Tuning a minibinder against a Campylobacterota beta-lactamase

The binder covers a mostly helical surface near the C-terminal end of the target sequence, where exposed leucines and a tyrosine lie among polar and charged residues. The target is a beta-lactamase from Campylobacterota, possibly just one domain of it, and the binder is a 91-residue minibinder that meets it mainly through helices 1 and 4.

Target: METTMENANKAFNEERYDVSFAMFNALAKEGYTDAIYLVGRHYKEGYGVEADHEKAISIWKRASKRGSLDAQYALLEITQTTTQCCKG

Starting binder: SRELRSIKQNLMELIRMRKEGAADSAAGREAIRRLIKEIARKLERQLRAKGLDTDENMATVERIFELADRQTLDGFKEASFKMLNLFMEVN

Every structure and outcome here is computed, and none is measured in an assay. Mutations are always in the binder, and each mutant is compared with the baseline, the best design so far.

1. What do L4Q and K19L do to helix 1? Prediction: binding is weaker. L19 still rests against target L69 but cannot keep the lysine's salt bridge to target D70, a plausible cost. Position 4 goes from grazing the target's tail to making no lasting contact.

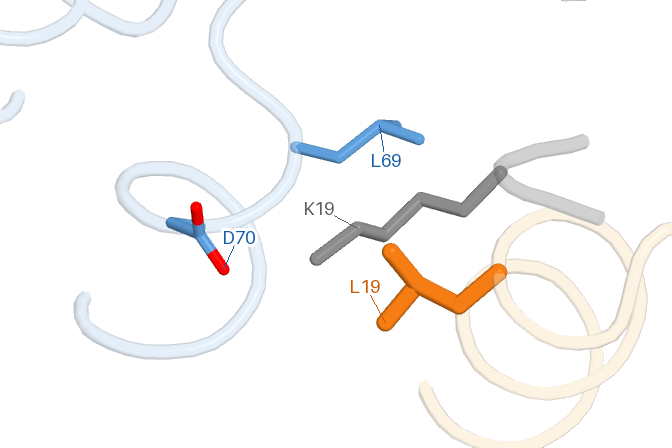
K19L beside target L69 and D70, with the old side chain gray, the new one orange and target residues blue. The close-ups each come from a single predicted structure, whose polar contacts are dashed; a bond that most other predictions lack is treated as absent in the text.

2. How about K8I with K19Y? Prediction: the modelled interface deteriorates sharply. The mutant cannot be placed reliably, so its contacts are unknown. In the baseline, K8 hydrogen-bonds to the backbone of target L76 and T79, which an isoleucine side chain cannot do.

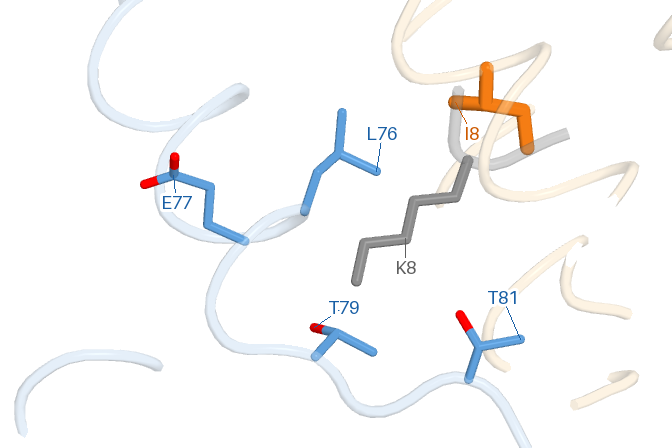
K8I laid onto the baseline's pose, near target L76 and T79.

3. What follows from Q9E and F81D? Prediction: computed binding goes up. On helix 4, F81 merely leans on target S64 and K65, whereas D81 hydrogen-bonds to S64 and the K65 backbone. A small acid seems to suit this polar, lysine-bearing helix end. Position 9 stays off the target, making D81 the likelier cause, and both mutations enter the baseline.

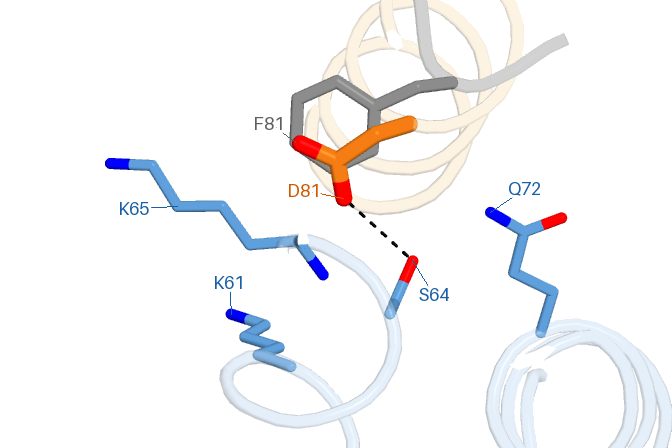
F81D with target K61, S64, K65 and Q72.

4. What if K8Q and D81Q bring in glutamines? Prediction: this is a poorer predicted binder. Q8 bonds to the backbone of target L76 but no longer to T79. Q81 keeps the bond to target S64 while letting go of K65. Either loss could matter.

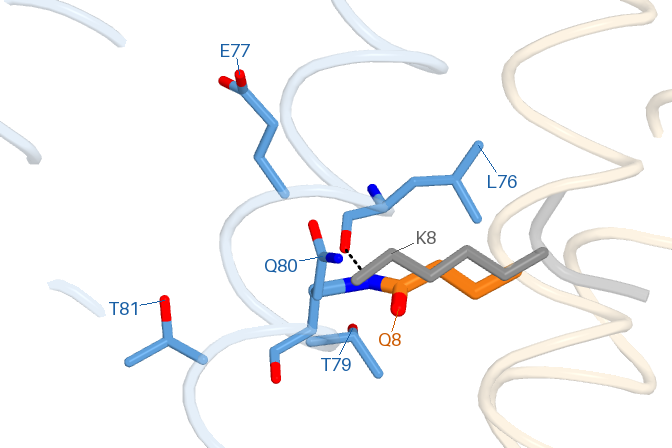
K8Q near target L76, T79 and Q80.

5. How do K8L and I15Y fare? Prediction: binding is much weaker. L8 touches target Q80 and forms none of the lysine's backbone bonds, while the bulkier Y15 keeps target L69 and Y73 but loses Q72. The binder shifts, and its K19 parts from target D70.

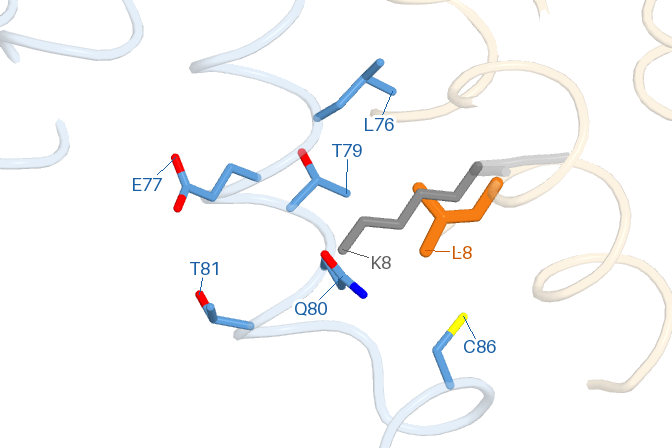
K8L near target L76, T79 and Q80.

6. What comes of L4M and D81S? Prediction: computed binding drops steeply. S81 only brushes target S64 and K65, probably lacking the reach and charge for the aspartate's hydrogen bonds. M4 finds no regular partner, though the leucine has little contact to lose.

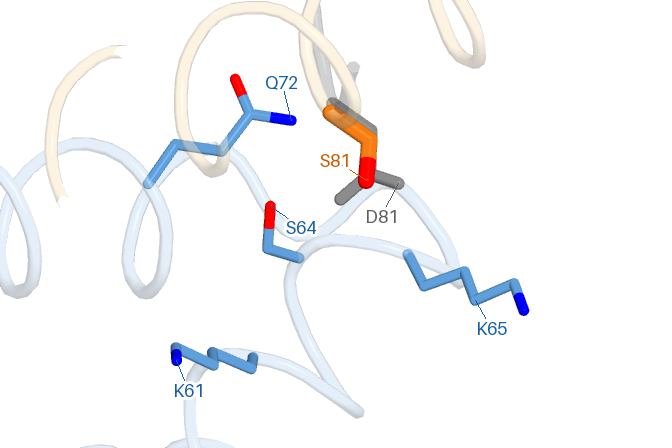
D81S with target S64 and K65.

7. What about S1Y and L4E at the N-terminus? Prediction: the modelled interface deteriorates badly. The backbone of S1 bonds to target T82, but neither new residue holds on to the target. Farther away, binder K8 stops packing on target L76 and binder D81 loses its bond to the target K65 backbone.

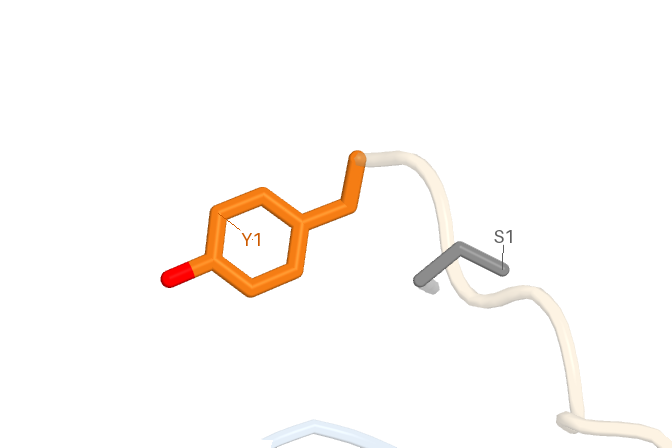
S1Y, with the old binder laid onto the new pose and no target residue near enough to draw.

8. And S1Q with S80N? Prediction: this is a far poorer predicted binder. Q1 trades hydrogen bonding with target T82 for a contact with T83, and N80, like the serine, hardly reaches target Q72. Binder D81 also loses its bond to target S64, so the damage may be indirect.

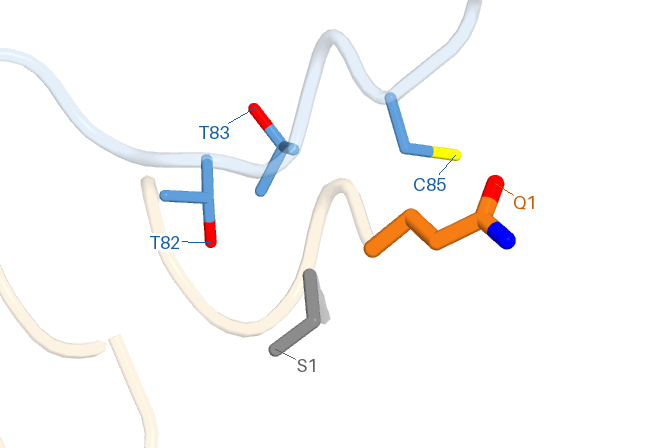
Target T82, T83 and C85 around S1Q.

9. How does K8Q behave alongside R2K? Prediction: binding is weaker. Q8 again loses the bond to the target T79 backbone and the packing on L76. Position 2 stays clear of the target either way, which points to the shorter, uncharged glutamine as the problem.

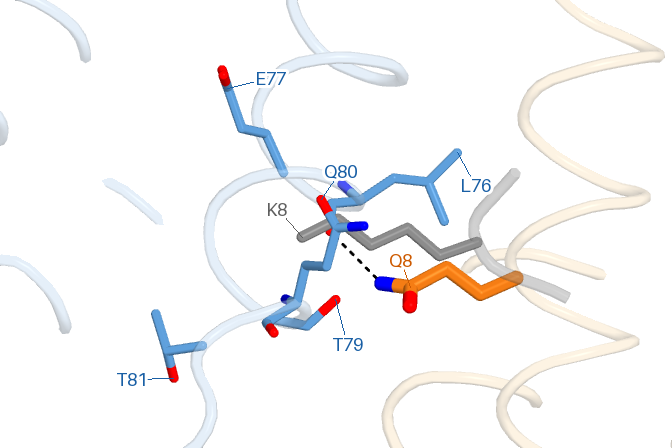
K8Q among target L76, T79, Q80 and T81.

10. Where do K8R and L11Q lead? Prediction: the modelled interface improves. R8, long and positive like lysine, keeps the backbone bonds to target L76 and T79, and Q11 lies against L76 as the leucine does. Binder S80 gains a bond to target Q72, though other contacts lapse and the gain has no obvious single source. This mutant becomes the baseline.

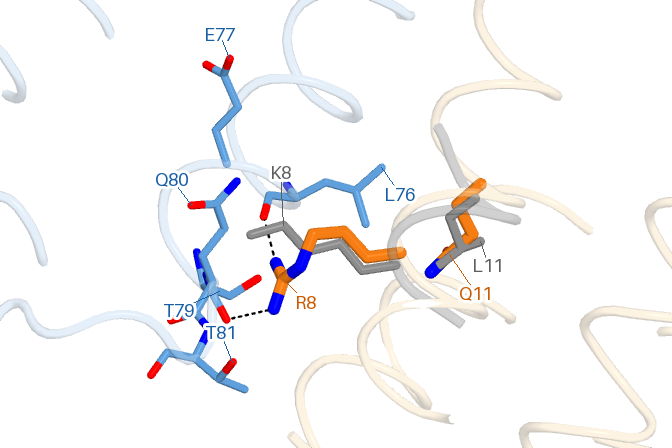
K8R and L11Q near target L76, T79 and Q80.

11. What happens with Q11R and R18G? Prediction: computed binding falls a long way. No trustworthy pose emerges. Glycine removes the side chain that covers target L69 and may loosen helix 1, while arginine brings bulk and charge beside target L76.

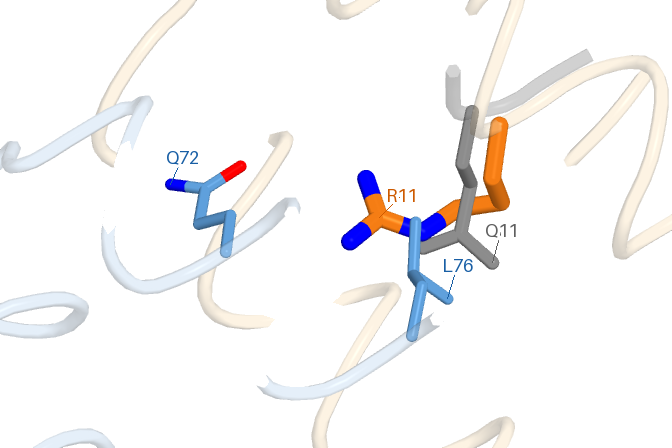
Q11R with target Q72 and L76.

12. What do histidines do in I15H and D81H? Prediction: binding is far weaker. The binder repositions, with H15 bonding to target D70 and H81 leaving target S64 and K65 for G67, L69 and Q72. Binder R8 loses its bond to target T79. The new hydrogen bonds apparently do not repay the ones given up.

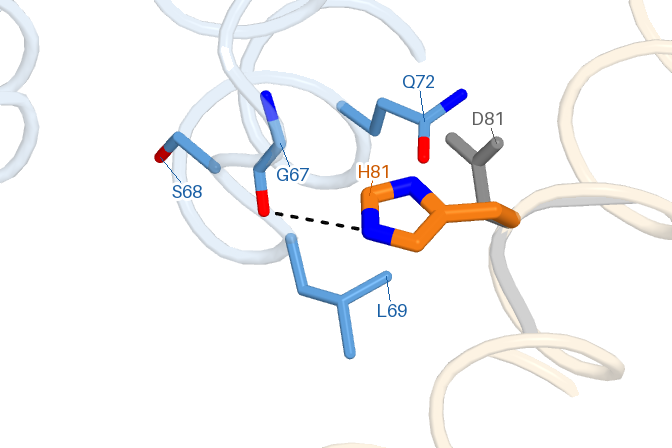
D81H near target G67, L69 and Q72, with the old binder laid onto the new pose.

13. What is the effect of R2P and R8K? Prediction: computed binding holds about level, and the baseline stays. K8 makes the same backbone bonds to target L76 and T79 as the arginine, and position 2 remains outside the interface. The two basic residues look interchangeable at position 8.

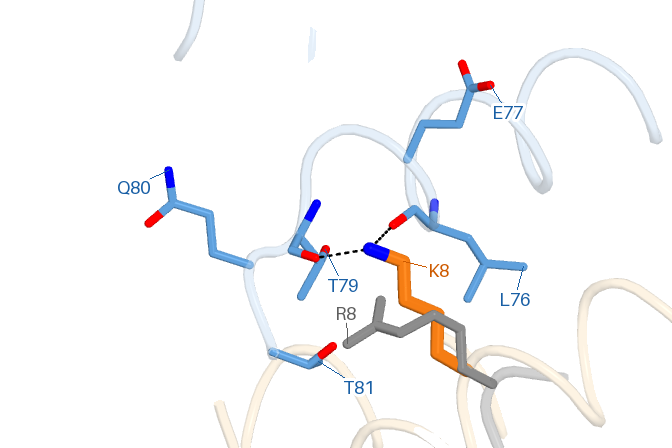
R8K near target L76 and T79.

14. How about R8I with F87Y? Prediction: the modelled interface deteriorates. Y87 keeps the ring contact with target L76 and adds a hydrogen bond to T79. I8, however, only touches target Q80, and the lost backbone bonds probably outweigh that addition.

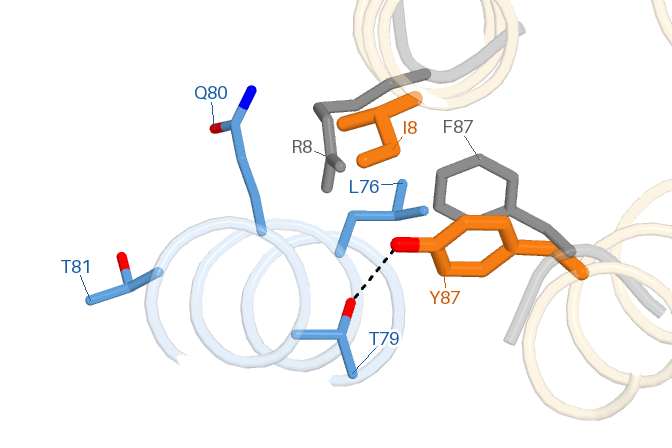
R8I and F87Y around target L76, T79 and Q80.

15. What do K19H and L84S bring? Prediction: this is a much poorer predicted binder, with no dependable pose. In the baseline, L84 nestles against target Q72, L75 and L76, a patch serine is probably too small and polar to cover. Mostly neutral histidine is also an unlikely salt-bridge partner for target D70.

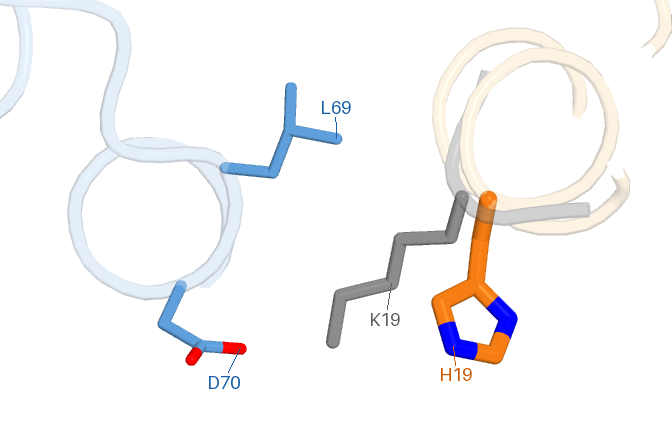
K19H laid onto the baseline's pose, beside target L69 and D70.

16. What if R8K comes with R18L? Prediction: binding is stronger. L18 takes over the arginine's contact with target L69, pairing leucine with leucine, and binder I15 and K77 also close in on L69. K8 bonds to the target L76 backbone, though not to T79. Since R8K appears neutral in mutant 13, L18 is the likelier source of the gain. Both mutations carry forward.

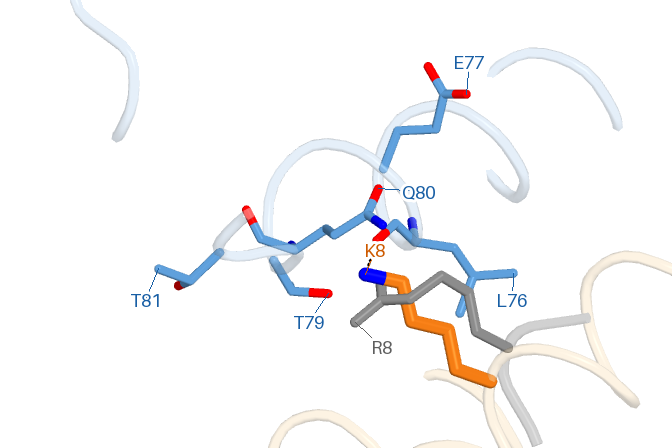
R8K with target L76, E77 and T79.

17. How does I15Y fare with L84E? Prediction: computed binding goes down sharply. Both positions lose touch with target Q72, and E84 puts a charge against target L75 and L76, a likely mismatch. Binder K8 and F87 also stop packing on L76.

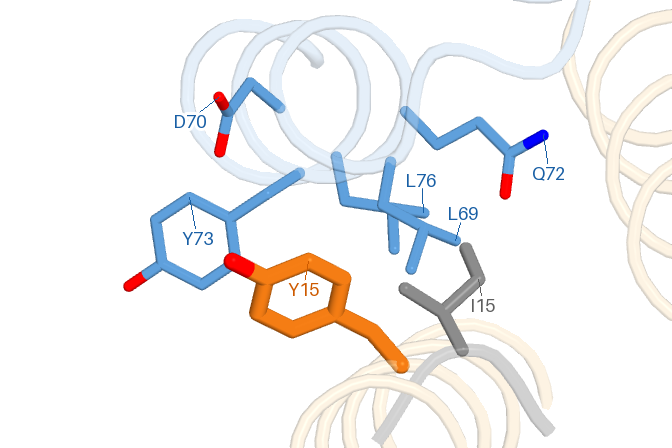
I15Y near target L69, Q72 and Y73.

18. What about K19W and K77N? Prediction: the modelled interface is essentially unchanged, so the baseline stands. W19 gives up the salt bridge to target D70 but spreads over L69 and Y73, while N77 hydrogen-bonds to target Q72 and the G67 backbone. These contacts may offset the lost charge pair.

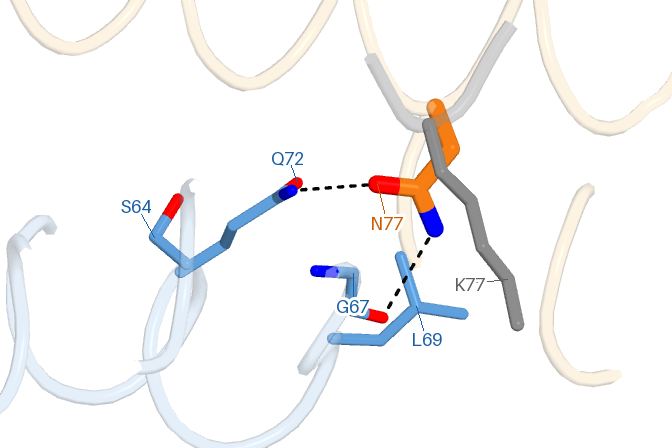
K77N with target G67, L69 and Q72.

The best design is mutant 16, which differs from the start by Q9E, L11Q, R18L and F81D. It is a far better predicted binder, with a confidently modelled interface.

Final binder: SRELRSIKENQMELIRMLKEGAADSAAGREAIRRLIKEIARKLERQLRAKGLDTDENMATVERIFELADRQTLDGFKEASDKMLNLFMEVN

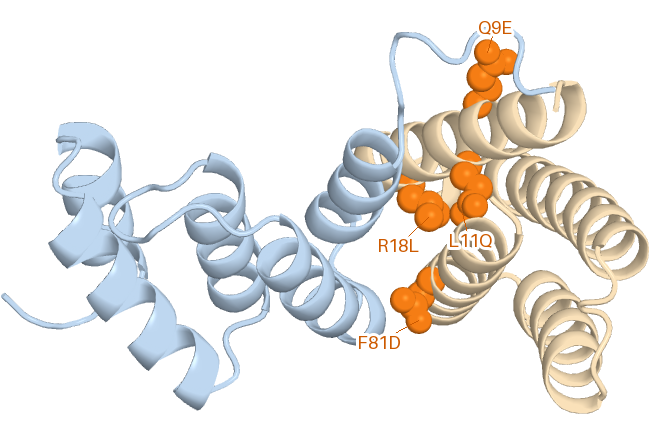
The final complex, with the target pale blue, the binder pale orange and the side chains that differ from the start as orange spheres.

So what does this target want? Mutations come in pairs, so each preference is an inference, but the predictions favor nonpolar cover for target L69, Y73, L75 and L76. Binder M12, I15, L18, L84 and F87 supply it, and glutamine is accepted at position 11. Around that core, they favor lysine or arginine at position 8 to reach the backbone near target L76, and aspartate at 81 for target S64 and K65. Lysine at 19 pairs with target D70, although tryptophan is tolerated alongside N77.

The predictions argue against uncharged residues at 8, aromatic rings at 15, small polar or acidic residues at 84, and replacing D81. Mutants that change S1 or combine Q11R with R18G also have much weaker computed binding.